A nanobody against a putative pre-16S rRNA nuclease

The surface this nanobody covers is an exposed stretch of strand, with neighbouring loops and parts of helices, on a putative pre-16S rRNA nuclease from the Parcubacteria group. Every structure here is modelled, and every effect on binding comes from computation rather than experiment.

Target sequence: MKLLAIDWGEKRLGLAISQDEKWAFPWKVLEITGLTKAIEAISEIIEAEKIETLVIGLPIGLNGKDTEQTSRIREIVADLRNVLEVPVETVDERLTSEAAEKLNLESGKTKGPTDAVAAAQILETFLQQKNS

Starting nanobody, 123 residues: QVQLQESGGGLVQAGSSLRLACAATGSSKRIYSMGWYRQAPGKQRGMVAIINSRGNTLYADSVKGRFTISRDNAKNTVYLQMNSLKPEDTATYYCHAIISPLDDPDGASGEYWGQGTQVTVSS

Folding the sequences together gives this model.
């Protein structure tokens, strides 16, 4: 099963891909110039790469409550489900190995990976949950 | 600043082998993936192989069993061993990487591309 994962940022989309449901690969970064254009770009990628499932990270707050960002991403997921012909799955970003590593970051400089690397962590979490 | 430097392309006969190398040079950096893409005239650029930071690999179906991607972490270099080359492997091969420069306080990962190296396989 060919999977595409997205870290939906404010200015950029991070993309990661899996071809055989084993490993996640950081893949691409796309600039966001508007929601309609972002959805169109994702639709073109899904067709070109024969993606069978789309995975999107949900930035749920550490207390388990939705933030404004969480609610925005849920609306984007709803829009994608209305437009796309493939399943759109979500991953709670609190469960990613990147979230755990961010809490333990030794440098004290708090920015973890964004974009394609964050998308790969989302995809890894999805694959781990699917195989458990 | 980070740069990707490719080497190893050339003209060979069908059935031969080539080894491409791509080194990531420049400032301090963390490399999350490296790989190879290729583009033949009149075609779109397509993935050939990717290796992630854990050493796991992904190959295009057209090259599985013939090409092997590997890396040398000490040199920040990725290799593509291309065996049993066919005329349809003729293309410009581009190194690609997802890298986060360590001297950038934003920490954002970025896409980096090499300038390309020509591989030509004659029948």
């Amino acid at each position: 099963m060919k999977l595409l994962a997205i870290d939906w940022g404010e200015k950029r989309l991070g993309l990661a891909i899996s071809q055989d449901e084993k490993w996640a690969f950081p893949w691409k970064v796309l600039e966001i110039t508007g929601l309609t254009k972002a959805i169109e770009a994702i639709s073109e990628i899904i067709e070109a790469e024969k993606i069978e499932t789309l995975v999107i990270g949900l930035p749920i707050g550490l207390n388990g409550k939705d933030t404004e960002q969480t609610s925005r991403i849920r609306e984007i997921v709803a829009d994608l489900r209305n437009v796309l012909e493939v399943p759109v799955e979500t991953v709670d970003e609190r469960l990613t190995s990147e979230a755990a590593e961010k809490l333990n970051l030794e440098s004290g400089k708090t920015k973890g990976p964004t974009d394609a690397v964050a998308a790969a962590q989302i995809l890894e979490t999805f694959l781990q949950q699917k195989n458990s | 600043q980070v740069q990707l430097q490719e080497s190893g392309g050339g003209l060979v006969q069908a059935g031969s082998s080539l080894r491409l190398a791509c080194a990531a040079t420049g400032s301090s950096k963390r490399i999350y993936s490296m790989g190879w893409y290729r583009q033949a005239p009149g075609k779109q650029r397509g993935m050939v192989a990717i290796i992630n930071s854990r050493g796991n690999t992904l190959y295009a179906d057209s090259v599985k069993g013939r090409f092997t991607i590997s890396r040398d972490n000490a040199k920040n270099t990725v290799y593509l061993q291309m065996n049993s080359l066919k005329p349809e492997d003729t293309a410009t091969y581009y190194c690609h990487a997802i890298i986060s420069p360590l001297d950038d306080p934003d920490g954002a990962s970025g896409e980096y591309w090499g300038q390309g190296t020509q591989v030509t396989v004659s029948s």

Residues are numbered sequentially along each chain, without an antibody numbering scheme. All edits are in the binder. Each mutant is built from and compared with the reference, the best design so far, which at first is the starting nanobody.

Mutant 1. S33D and I98L alter two neighbours of the target's P26. S33, in CDR1, packs on it and hydrogen-bonds to its backbone, while I98, in CDR3, lies against it and the target's A116. The predicted consequence is greatly weakened binding, and the pair is dropped. No reliable pose emerges. A charge beside the backbone or a differently branched side chain could each spoil a close fit.

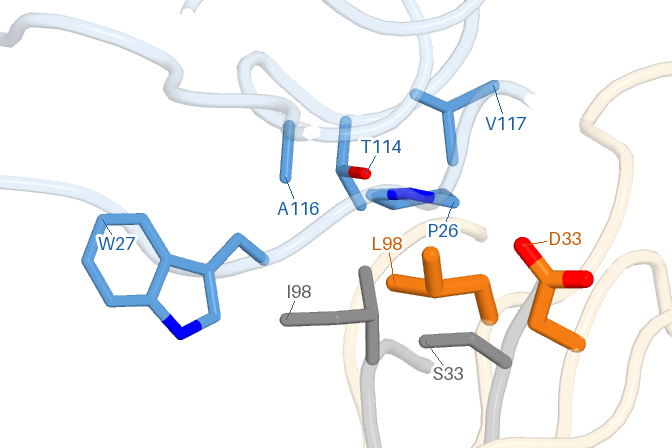
S33D and I98L near the target's P26, W27 and A116, with old side chains in gray, new ones in orange and target residues in blue. These views use one predicted model apiece and draw its polar contacts as dashes; the discussion ignores those that don't recur across predictions.

Mutant 2. E111D shortens a CDR3 glutamate that packs on the target's K28 and V29 and hydrogen-bonds to the V29 backbone. The change is predicted to hurt binding, so E111 stays. Aspartate keeps only the packing on V29. Since the charge is the same, the likely problem is reach.

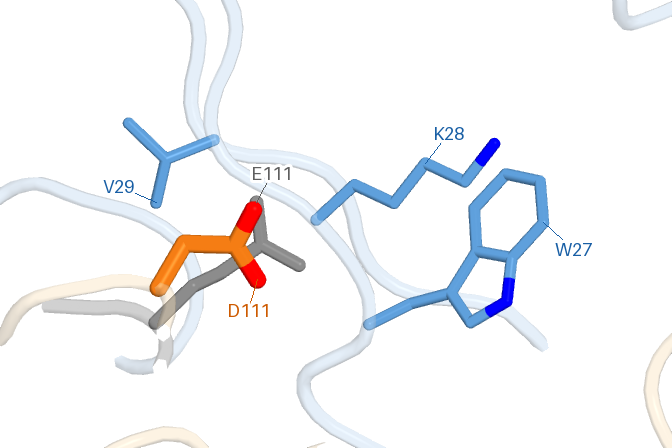
E111D beside the target's W27, K28 and V29.

Mutant 3. R54I replaces a CDR2 arginine that just grazes the target's E124. The computed affinity trails that of the reference, and the edit is discarded. Isoleucine packs on the target's W23 instead, which apparently does not make up for losing a positive charge near the glutamate.

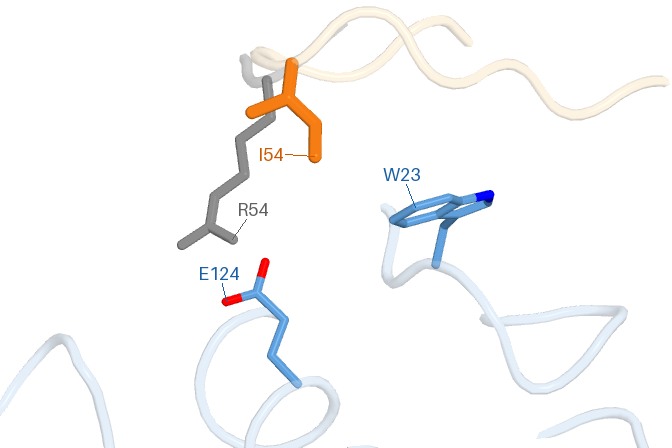
R54I with the target's W23 and E124.

Mutant 4. N56Y is paired with I98L. N56, in CDR2, rests on the target's W23 and F25, and I98 on its P26 and A116. With these edits, the binder may well bind far less avidly, according to the prediction, and neither is kept. The model finds no dependable pose. I98L is shared with mutant 1 and so falls under suspicion, but it is not tested alone.

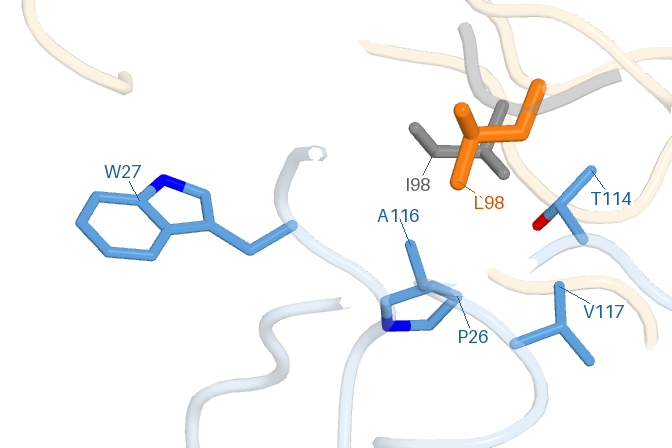
I98L among the target's P26, W27 and A116.

Mutant 5. S33L and I98W enlarge both the serine bonded to the target's P26 backbone and the isoleucine against its P26 and A116. Introduced together, they are a major setback for predicted binding, and the reference stands. The complex cannot be modelled with confidence. Leucine has no hydroxyl to offer, and either larger side chain could crowd the proline.

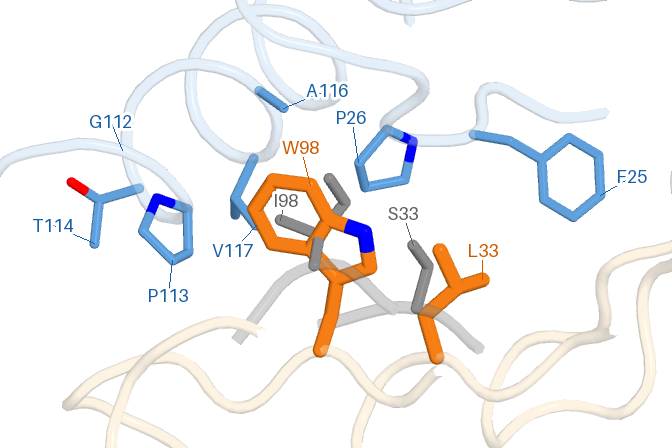
S33L and I98W around the target's F25, P26, A116 and V117.

Mutant 6. Y59F removes the hydroxyl from a CDR2 tyrosine that only brushes the target's Q19. Bearing this substitution, the binder is predicted to bind with about unchanged strength, so it is not adopted. F59 hydrogen-bonds to Q19 through its own backbone, which requires no particular side chain. The hydroxyl seems to matter little.

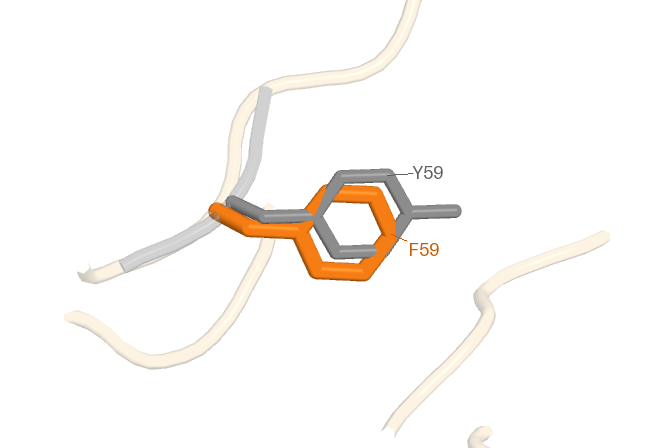
Y59F, with no target residue close enough to be drawn.

Mutant 7. R54T comes with S109Q. R54 lies at the edge of the target's E124, and the binder's S109, in CDR3, hydrogen-bonds to the backbone of the target's T114. The computed consequence is weakened binding, and both edits are dropped. T54 has no lasting contact, while Q109 packs on the target's T114 and V117 and bonds to the backbone of A116 and V117. Losing the arginine could explain the result, as in mutant 3, though the glutamine may share the blame.

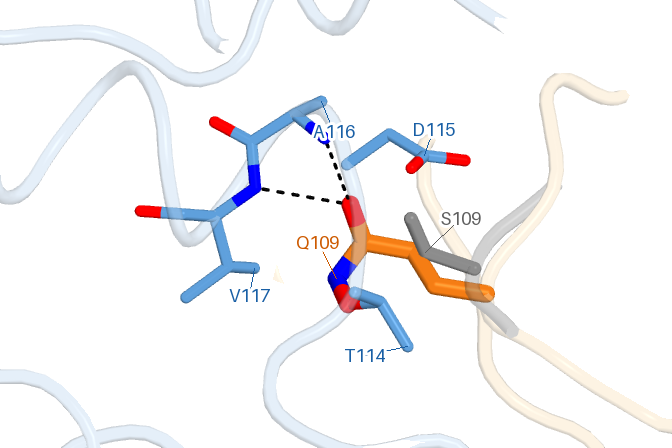
S109Q beside the target's T114, D115, A116 and V117.

Mutant 8. L58G strips the side chain from a CDR2 leucine that packs on the target's Q19 and F25. The change helps predicted binding, and this mutant becomes the reference. G58 hardly reaches F25, but the pose shifts. The binder's Y32 now packs on the target's P26, its framework M47 meets Q19, and its H96 hydrogen-bonds to the W27 backbone. In exchange, the binder's N56 leaves F25 and its E111 loses the bond to V29. The leucine may have been holding the binder out of a better seat.

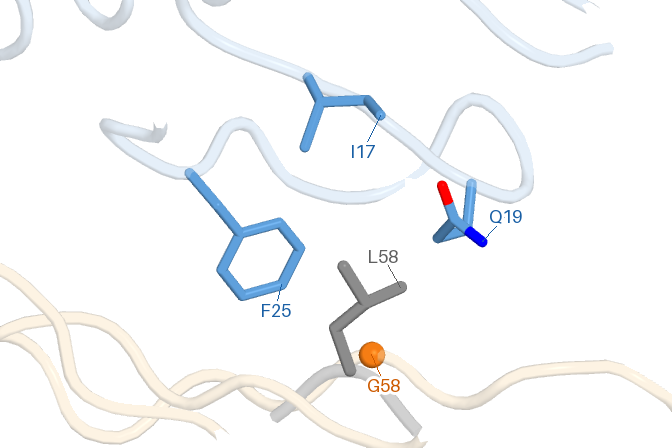
L58G near the target's I17, Q19 and F25.

Mutant 9. I50T and D106E change a CDR2 isoleucine that packs on the target's F25 and a CDR3 aspartate whose backbone bonds to the target's K111. The predicted affinity falls far behind that of the reference, which is retained. T50 still meets F25, but the new E106 scarcely touches K111. The binder's Y32 also loses the target's P26, and its E111 loses a salt bridge to K28. Threonine is probably a poorer partner for an aromatic ring, although the two edits cannot be separated.

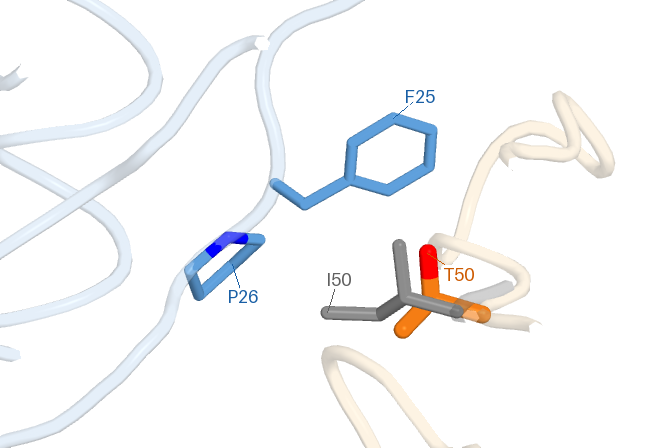
I50T next to the target's F25 and P26.

Mutant 10. Y32W and N56Q enlarge a CDR1 tyrosine lying on the target's P26 and V117 and an asparagine lying on its W23. With both, the binder is expected to bind more avidly, and they enter the reference. W32 and Q56 keep the same partners. A broader ring may cover the proline and valine more fully, or a longer amide may sit better on the tryptophan, but neither edit can claim the gain alone.

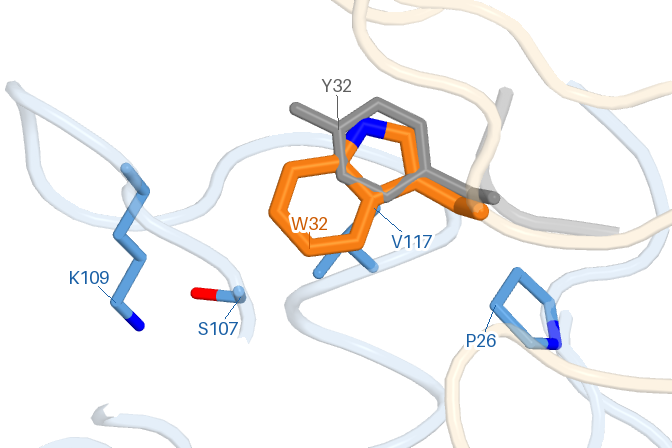
Y32W with the target's P26, S107, K109 and V117.

Mutant 11. G110Y adds a ring at a CDR3 glycine that has no persistent target contact. Introduced into this binder, it is roughly neutral for predicted binding and is set aside. Y110 skims the target's R12, and the backbone of the binder's S109 gains a hydrogen bond to that arginine. The ring seems to be tolerated without seating firmly.

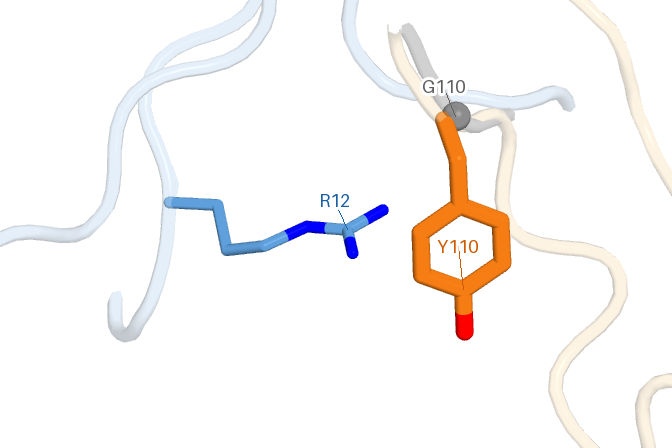
G110Y beside the target's R12.

Mutant 12. S109W replaces the binder's serine whose backbone, in the current reference, hydrogen-bonds to the target's D115. Bearing this substitution, the binder is predicted to bind much less strongly, so serine stays. No trustworthy pose is found. The indole is probably too large for the place where this loop meets the target.

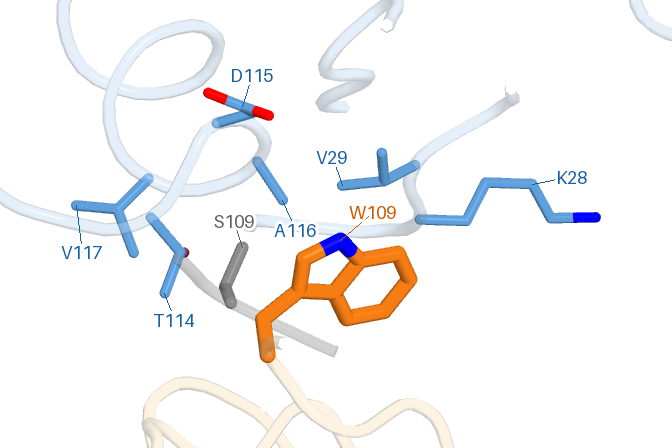
S109W near the target's V29, T114, D115 and A116.

Mutant 13. R30Y and S109Y put tyrosines at a CDR1 arginine with no stable contact and at the serine bonded to the target's D115. The modelled consequence is weakened binding, and the pair is rejected. The pose moves, with Y30 packing on the target's E106 and Y109 hydrogen-bonding to its E31. The binder's D106 loses a salt bridge to the target's K111. Bulk at binder position 109 may again be disruptive, though R30Y could contribute.

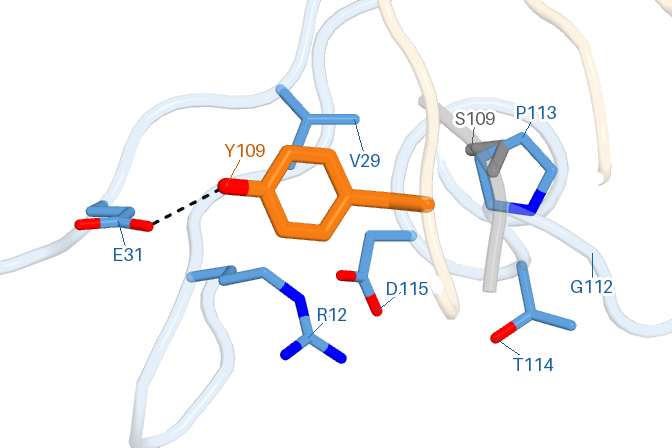
S109Y among the target's R12, E31, T114 and D115.

Mutant 14. A108P is combined with G110Y in CDR3. A108 lightly touches the target's T114 and D115, and G110 has no steady partner. The double change is computed to help binding and becomes the reference. P108 grazes the target's R12, T114 and D115, while Y110 now packs on R12. The binder's S109 gains a backbone bond to R12, although its D106 loses the salt bridge to the target's K111. Because G110Y alone is about neutral on the same reference, the proline appears to matter, perhaps by stiffening the loop and seating the ring against the arginine.

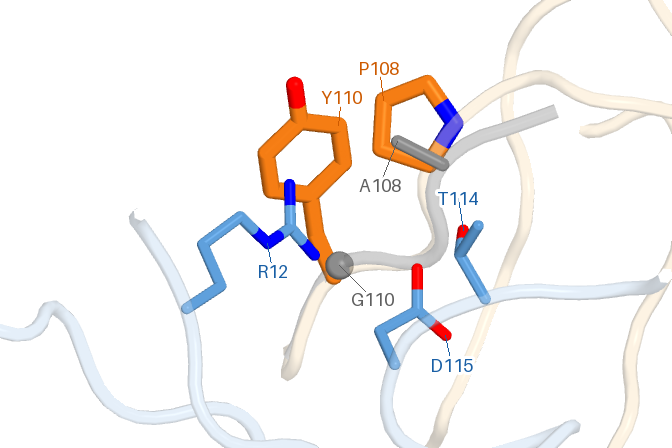
A108P and G110Y with the target's R12, T114 and D115.

Mutant 15. S109R changes the binder's serine whose backbone now bonds to both R12 and D115 of the target. The expected affinity is far below that of the reference, and the edit is dropped. The model gives no credible pose. Arginine probably lacks room, as tryptophan seems to, and it would also bring a positive charge close to R12.

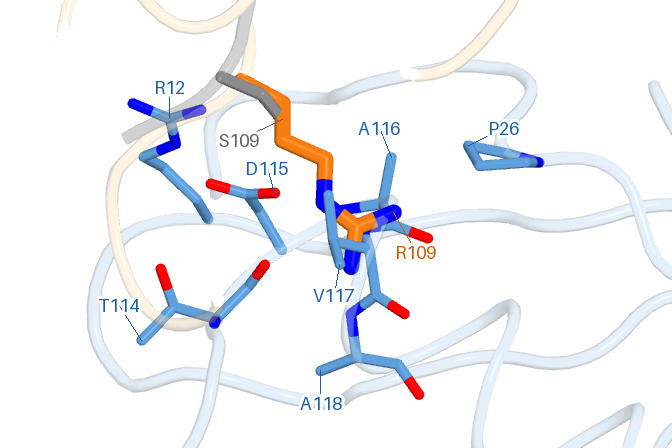
S109R, laid onto the earlier design's pose, near the target's R12, T114, D115 and A116.

Mutant 16. S109D and Y110V alter that same serine and the tyrosine packed on the target's R12. With these edits, the prediction is that the binder may well bind less avidly, so the reference holds. The binder's D109 forms a salt bridge with the target's K109, bonds to the backbone of A116 and V117, and keeps the backbone bond to D115, but it presses against that aspartate's like charge. V110 makes no lasting contact, while the binder's W32 gains the target's L103, E106 and S107. Repulsion and the loss of both contacts with R12 plausibly outweigh the additions.

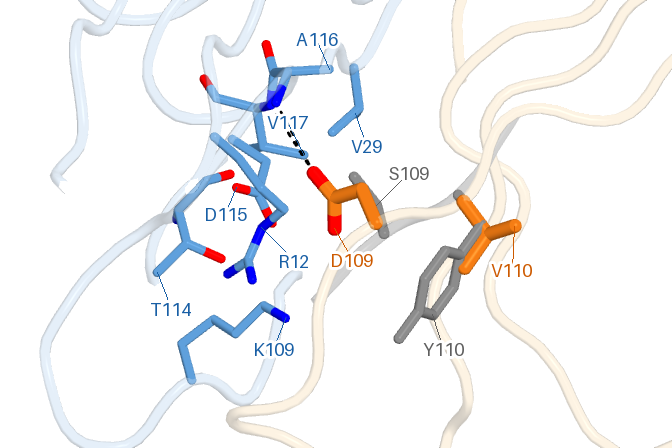
S109D and Y110V around the target's R12, K109, D115 and V117.

Mutant 17. Q56F and I98H replace the glutamine on the target's W23 and the isoleucine that now packs on its P26, W27 and A116. Together they are a severe setback for computed binding and are not kept. No convincing pose results. Histidine brings a polar ring into a largely nonpolar site, and phenylalanine may fit poorly at 56, so either could be responsible.

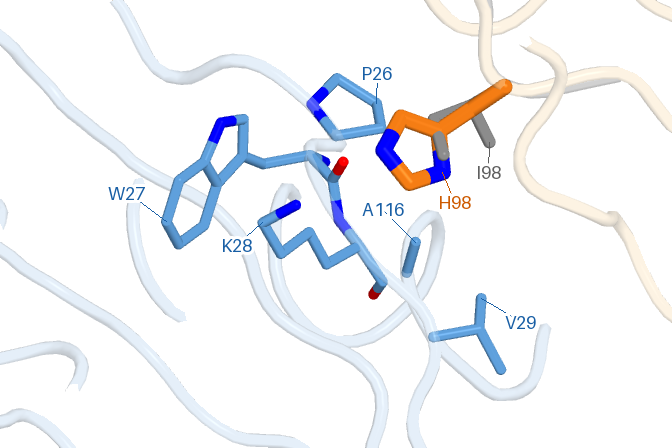
I98H, laid onto the earlier design's pose, near the target's P26, W27 and A116.

The best design overall is mutant 14, which carries Y32W, N56Q, L58G, A108P and G110Y. Its interface is modelled with confidence, and it is predicted to bind far better than the starting nanobody.

Final sequence: QVQLQESGGGLVQAGSSLRLACAATGSSKRIWSMGWYRQAPGKQRGMVAIINSRGQTGYADSVKGRFTISRDNAKNTVYLQMNSLKPEDTATYYCHAIISPLDDPDGPSYEYWGQGTQVTVSS

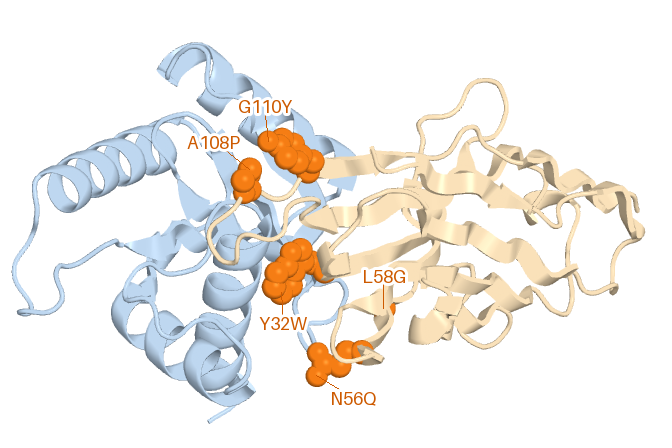
The whole final complex, with the target in pale blue, the binder in pale orange and the side chains that differ from the start as orange spheres.

The predictions favor a binder that fits closely along the target's A24 to K28. The binder's S33, N52 and H96 hydrogen-bond to the backbone there, and its Y37 bonds to W27. Around these, they favor nonpolar cover, with I50 on the target's F25, W32 on P26 and V117, and I98 on P26, W27 and A116. In CDR2, an amide at 56 suits the target's W23, and glycine at 58 appears to leave room for a better pose.

At the margins, the models favor long charged side chains, with the binder's R54 forming a salt bridge to the target's E124 and its E111 one to K28. In CDR3 they favor proline at 108 together with tyrosine at 110, flanking a small serine whose backbone meets the target's R12 and D115.

They argue against putting bulk or charge at binder position 109, shortening E111 or removing the charge at 54. Changes at 33, 50 and 98, and aromatic rings at 56, also fare badly, though only paired edits test them. On this surface, a close fit appears to count for more than additional contacts.